Client: What is the target?

Consultant: It is the small ribosomal subunit protein eS24 from an unclassified Methanomassiliicoccales archaeon, or possibly one domain of it.

Client: Here is the target sequence: MKFEIESKKQNLLQKRWEVRFKVEHVGAATPKRDELRQKVAEAMNSKKELVIIDNTSTETGSGISHGYAKVYETIEGVKRSEKNYMLVRHGLAEKKAKTAGAKSAKK

The starting nanobody is: QVQLVESGGGLVQAEGSLRLSCLVSGDDFDYASLGWYRQAPGKQREFVARIWLGDTINYADSVRGRFTISKDNSKKTLYLQMGSLQPEDTAVYYCRLAYYYEYWGQGTQVTVSS

Modelled complex:
């Protein structure tokens, strides 16, 4: 697997980096979210807990995937800015289904 | 535990210069988001300058071209070189470090007289 940062842009209001990356995985399965989080964290000199993988897409037949990640300054920033379903996907919160007015995120 | 100690503030005449320093104790300095904020009397604390990941520097529009943020990883010290100071720059200046948690210094007063 070859991992590369394609671009990064700082979001001053949300106090995070917005990162686009590419991973080449020819002959292998698409990397899992946690593996991508670790690669992004290493590339950004950050911690896995501060990295949120927003989405990935795979080029059909090429073994190449592209992704979008957010790298926060602080764990409080992650918990403040990300919706609960995203926190659950990243193992940063437990699933809670009983709150009235909870919303599913649209992709 | 991370502690931040600012120094270098004081009274200066308009068009003058000052250099602020922030000494950081702790292990996260090299990779942290490091910044300066300021608060004038009766105003909210506002962003001044930030350096994050070593290669990206951001300034508030009001200080761009007059202030320069820099750091020395070996001395664990963050700097703000302030030039062409105006009375509007009068404020308490705070150092901020963020790497997983957020830390603030107690501030240093800068007063610019005409």
């Amino acid at each position: 697997m070859k991992f590369e940062i394609e671009s990064k842009k700082q979001n001053l209001l949300q106090k995070r980096w917005e990162v686009r990356f590419k991973v080449e995985h020819v002959g292998a399965a698409t990397p899992k979210r946690d593996e991508l989080r670790q690669k992004v964290a290493e590339a950004m000199n950050s911690k896995k807990e501060l990295v949120i993988i927003d989405n990935t897409s795979t080029e059909t037949g090429s073994g190449i995937s592209h992704g979008y990640a957010k790298v926060y300054e602080t764990i409080e920033g992650v918990k403040r800015s990300e919706k609960n379903y995203m926190l659950v996907r990243h193992g940063l919160a437990e699933k809670k289904a009983k709150t009235a007015g909870a919303k599913s995120a649209k992709k | 535990q991370v502690q931040l100690v600012e120094s270098g503030g004081g009274l200066v005449q308009a068009e003058g210069s000052l250099r602020l320093s922030c000494l950081v104790s702790g292990d996260d300095f090299d990779y942290a988001s490091l910044g300066w904020y300021r608060q004038a009397p009766g105003k909210q604390r506002e962003f001044v300058a930030r350096i994050w990941l070593g290669d990206t520097i951001n300034y508030a529009d009001s200080v761009r071209g007059r202030f320069t943020i820099s750091k020395d990883n070996s001395k664990k010290t963050l700097y703000l070189q302030m030039g062409s100071l105006q009375p509007e720059d009068t404020a308490v200046y705070y150092c901020r470090l963020a790497y997983y948690y957020e830390y603030w210094g107690q501030g240093t007063q800068v007063t610019v007289s005409s």

Where is the site?

Consultant: It spans strand residues such as Q10, K15 and W17 of the target, loop residues including L12, N45 to K47 and E73, and helical residues E49, L50 and I75. Numbering is sequential along each chain, with no antibody scheme. All structures and binding effects here are computed rather than measured, so they may be mistaken.

Client: What does W52->F do in the nanobody's CDR2?

Consultant: Computed binding goes up sharply, making this variant the current lead. Phenylalanine keeps tryptophan's contacts with target Q10, K15, R16, W17 and E73, giving up Y72. Nearby, binder L53 trades target W17 and M44 for E73, while binder D55 reaches W17 and binder Y101 reaches I75. The smaller ring may let the loops settle better, even though binder R50 loses its salt bridge to E73.

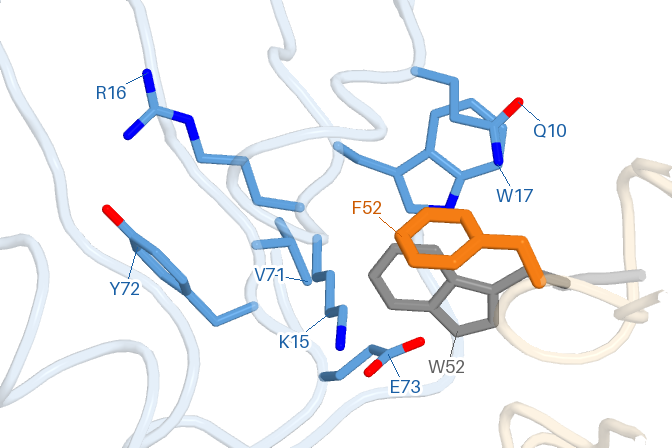
W52->F is shown near target Q10, K15, W17 and E73, with the old side chain gray, the new one orange and target residues blue. Throughout, dashed lines are the polar contacts of just the one model drawn; the description keeps to bonds found in a majority of the models.

Client: And S33->T, in CDR1?

Consultant: It is predicted to bind much worse. Serine donates a hydrogen bond to target E73, whereas threonine touches E73 without making that bond. Its extra methyl probably keeps the hydroxyl from lining up.

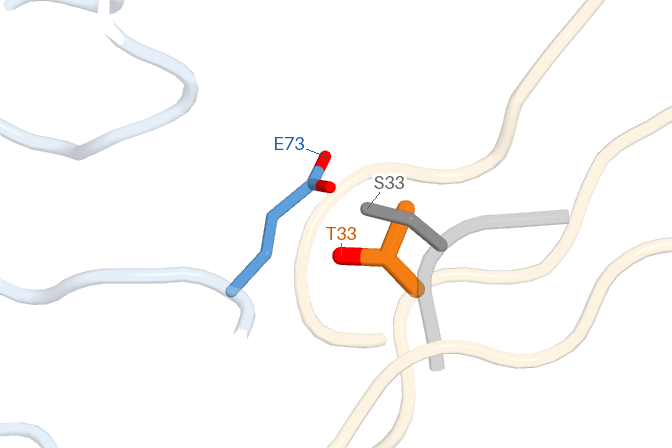
S33->T is shown beside target E73.

Client: What about A98->Y in CDR3?

Consultant: That is predicted to be very damaging. Alanine rests against target E73, and with tyrosine the nanobody cannot be placed reliably. There may be too little room for a ring.

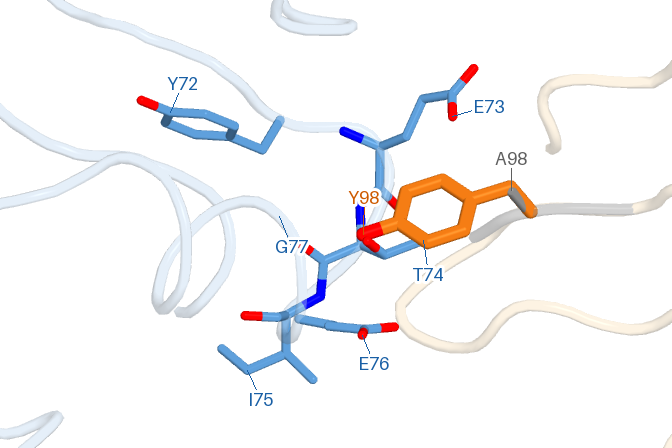
A98->Y is overlaid on the current lead's pose, near target Y72 through G77.

Client: How does R96->H in CDR3 fare?

Consultant: Computed binding goes down. Arginine forms a salt bridge with target E73, despite lying near the like charge of target K15. Histidine, shorter and mostly neutral, makes no lasting contact, suggesting that the bridge outweighs the repulsion.

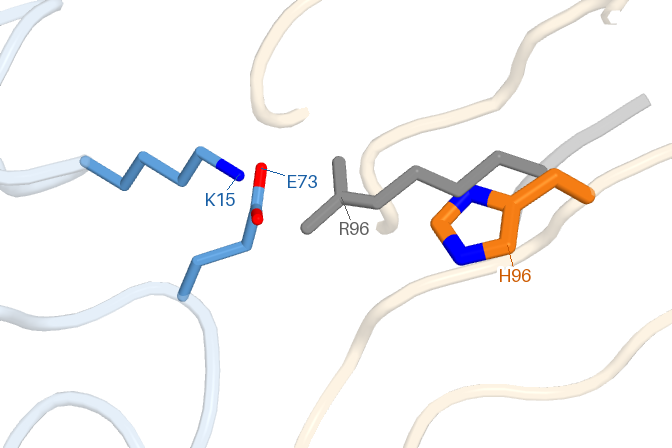
R96->H is shown with target K15 and E73.

Client: What happens with F52->S?

Consultant: The variant is predicted to bind far worse. The ring's broad contact with target Q10, K15 to W17 and E73 gives way to an uncertain binding arrangement. Taken with tryptophan, this suggests that the position needs an aromatic face, preferably a compact one.

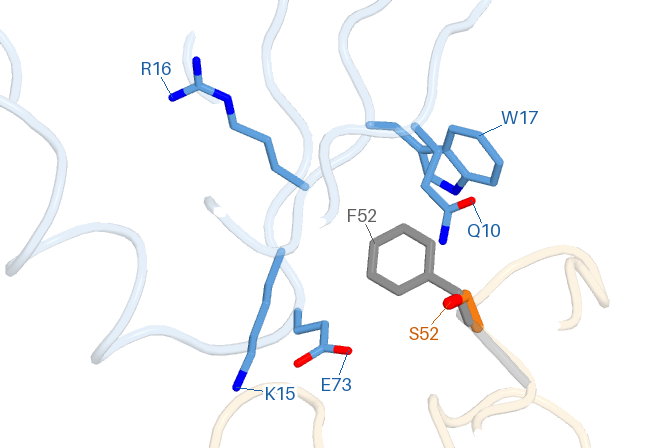
F52->S is overlaid on the current lead's pose, near target Q10, K15, R16, W17 and E73.

Client: And N58->I, on the CDR2 side?

Consultant: Computed binding drops steeply. Asparagine hydrogen-bonds to target Q10, which isoleucine's hydrocarbon side chain cannot do. Losing that polar partner may matter, although the variant's placement is too uncertain to show why it suffers.

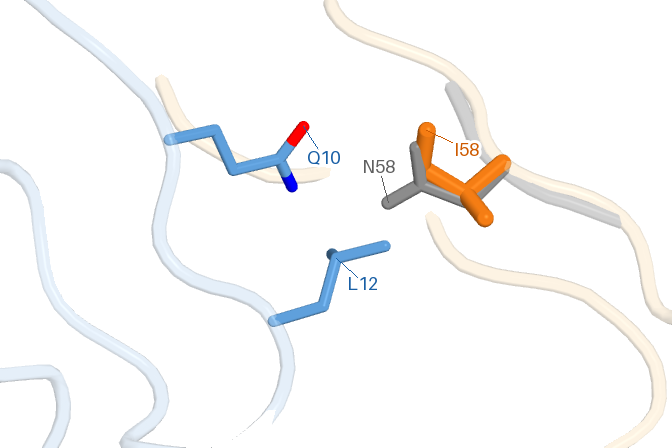
N58->I is overlaid on the current lead's pose, beside target Q10 and L12.

Client: What does Y99->V do in CDR3?

Consultant: It is predicted to be highly damaging. Tyrosine hydrogen-bonds to the backbone of target N45 and lies along S46 and K47. No dependable complex emerges with valine, which presumably lacks the reach and polarity for that job.

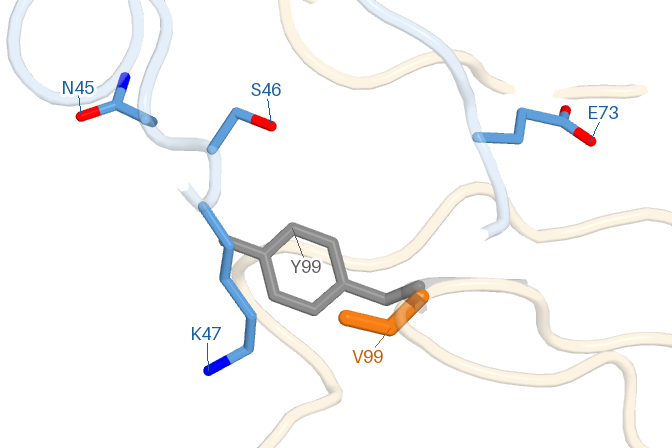
Y99->V is overlaid on the current lead's pose, near target N45, S46, K47 and E73.

Client: What about R50->N in CDR2?

Consultant: It is predicted to be strongly advantageous, and it joins W52->F in the current lead. Arginine, already without its salt bridge, only grazes target L12, and so does asparagine. The visible difference is that binder F52 now meets L12. Removing a long, charged side chain may let this region close up, though the contacts explain the size of the gain only partly.

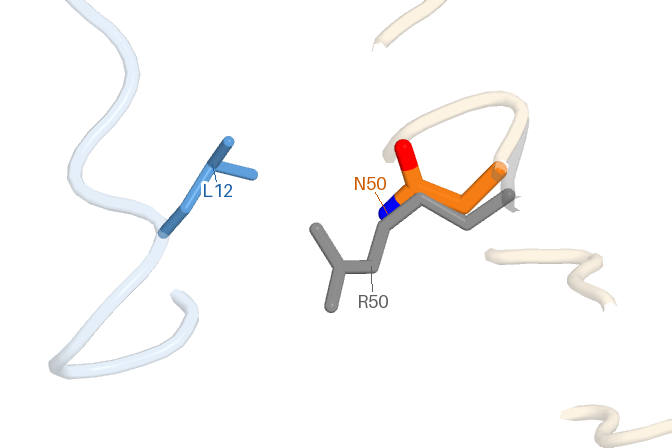
R50->N is shown beside target L12.

Client: And N50->W?

Consultant: That variant is predicted to bind much worse. Asparagine's light touch on target L12 is replaced by a complex of doubtful geometry. Since asparagine also outperforms arginine, this spot seems to favor a modest side chain.

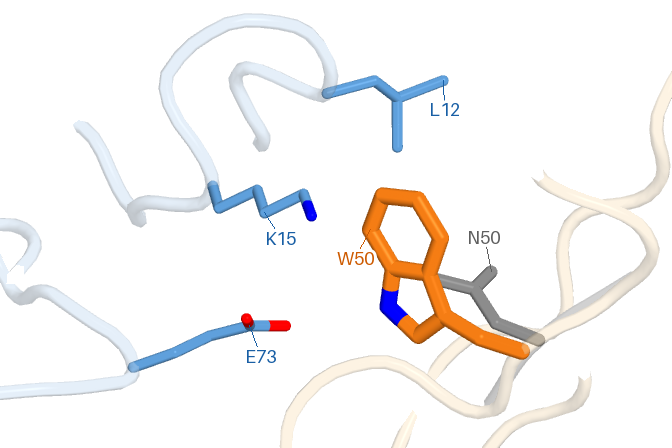
N50->W is shown with target L12, K15 and E73.

Client: How about D55->E in CDR2?

Consultant: It is predicted to be tolerated, with about the same binding, so the current lead keeps aspartate. Both acids form a salt bridge with target K8 and lie against W17. The extra methylene apparently fits without adding anything.

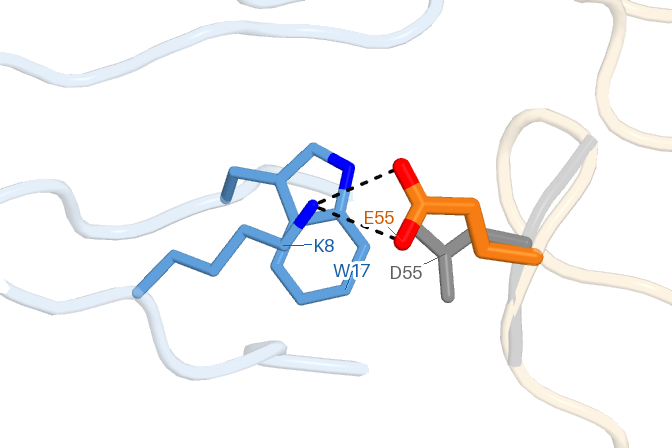
D55->E is shown with target K8 and W17.

Client: What does R96->G do?

Consultant: Computed binding falls a long way. The salt bridge to target E73 disappears, the nanobody shifts, and binder F52 parts from target L12. Like histidine, glycine holds no stable contact, and its added flexibility may further loosen CDR3.

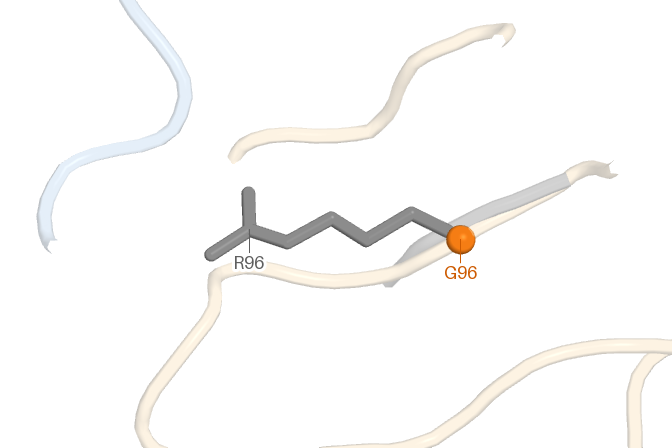
R96->G is shown with the old binder overlaid on the new pose and no target residue close enough to draw.

Client: And S33->F?

Consultant: It is predicted to be severely damaging. Phenylalanine touches target W17 and E73 but cannot replace serine's hydrogen bond. Binder F52 also loses target Q10, L12 and K15, so the new ring seems to disturb its neighbor.

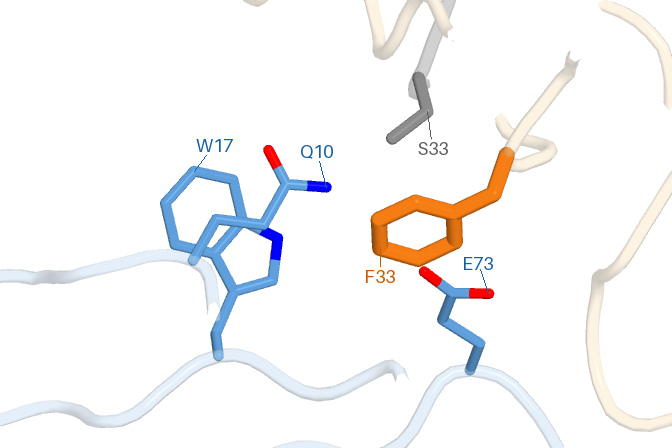
S33->F is shown with target Q10, W17 and E73.

Client: What about S33->R?

Consultant: Computed binding goes down heavily. Arginine could in principle pair with target E73 in place of serine's hydrogen bond, but no trustworthy placement results. Together with threonine and phenylalanine, this points to a tight spot suited to a small hydroxyl.

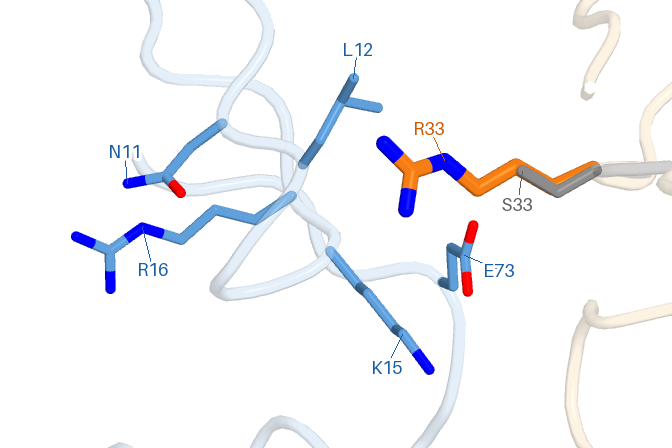
S33->R is overlaid on the current lead's pose, near target L12, K15 and E73.

Client: How does Y100->W in CDR3 fare?

Consultant: It is predicted to bind far worse. Tryptophan still lies against target K47, E49, L50 and I75, and keeps the backbone hydrogen bonds to E73 and I75. It loses the hydrogen bond that tyrosine makes to E49 in the current lead, and its larger ring may fit awkwardly.

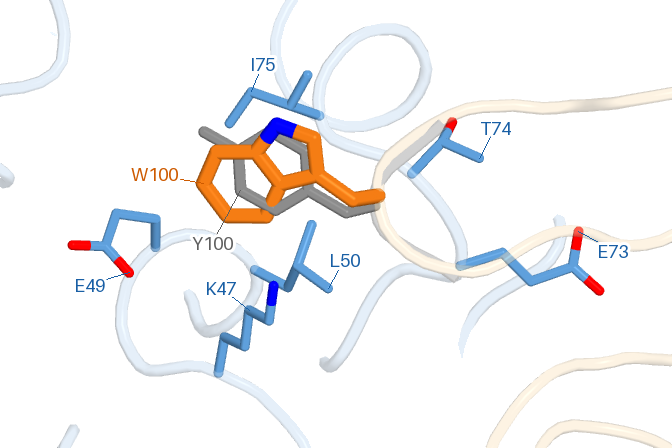
Y100->W is shown with target K47, E49, L50, E73 and I75.

Client: And Y100->G?

Consultant: Computed binding goes down, though less than with tryptophan. The backbone hydrogen bonds survive, but the side-chain contacts vanish, including the bond to target E49, and binder F52 loses target L12. Both mutations thus give up the E49 bond. The contacts do not explain why glycine costs less, but an ill-fitting ring may be worse than a gap.

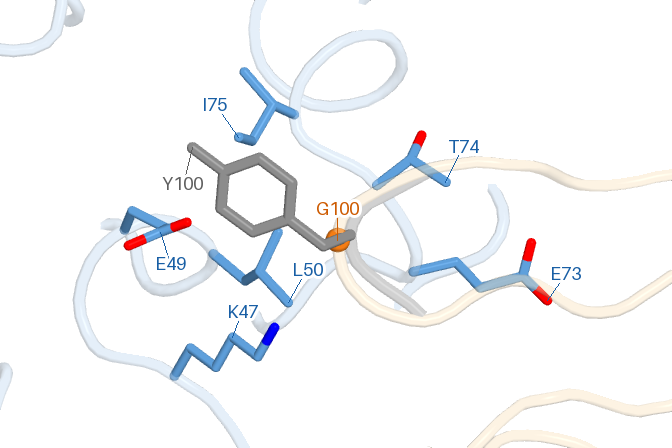
Y100->G is shown with target K47, E49, L50, E73 and I75.

Client: What does Y31->F do in CDR1?

Consultant: Computed binding is essentially unchanged, and tyrosine stays. Either ring rests on target N45, so the hydroxyl appears dispensable here.

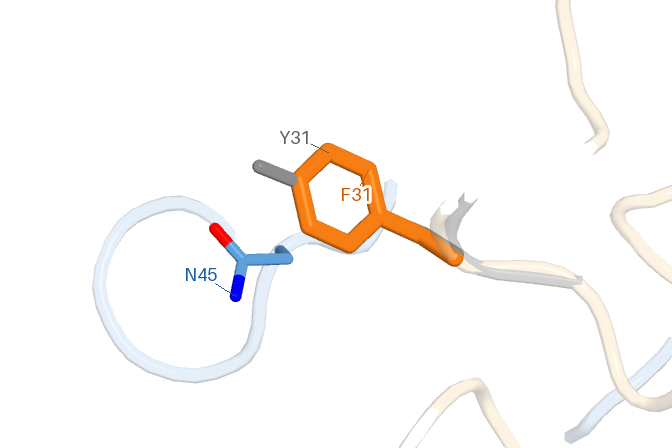
Y31->F is shown beside target N45.

Client: Which design comes out best overall?

Consultant: The one carrying W52->F and R50->N. It is predicted to bind far better than the starting nanobody, with a confidently modelled interface.

Its sequence is: QVQLVESGGGLVQAEGSLRLSCLVSGDDFDYASLGWYRQAPGKQREFVANIFLGDTINYADSVRGRFTISKDNSKKTLYLQMGSLQPEDTAVYYCRLAYYYEYWGQGTQVTVSS

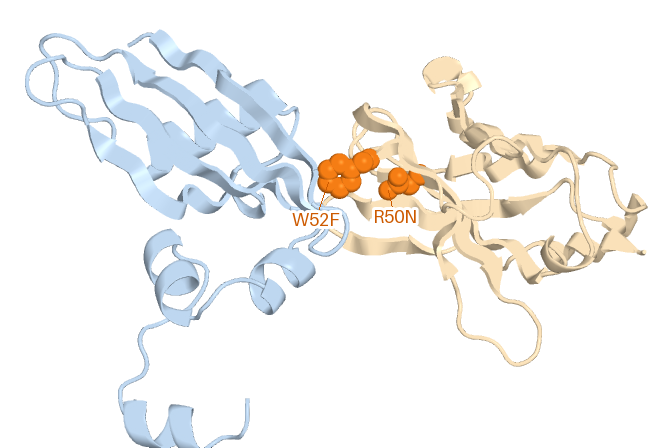
The final complex is shown with the target pale blue, the binder pale orange and the side chains that differ from the start as orange spheres.

Client: So what does this target want from a binder?

Consultant: The predictions favor surrounding target E73 with a small hydroxyl at binder position 33, an arginine at 96 and a small residue at 98. They favor phenylalanine at 52 against the target's Q10 to W17 stretch, with a modest asparagine nearby at 50 and another at 58 to bond with Q10. In CDR3, tyrosines suit 99 and 100, bonding to the target's N45 backbone and E49 respectively, while the backbone at 100 pairs with E73 and I75.

There is some freedom at binder positions 55, where either acid pairs with target K8, and 31, where tyrosine and phenylalanine fare alike. The predictions argue against added bulk at 33, 50, 98 and 100, against removing the rings at 52, 99 and 100, and against giving up the polar links at 33, 58 and 96.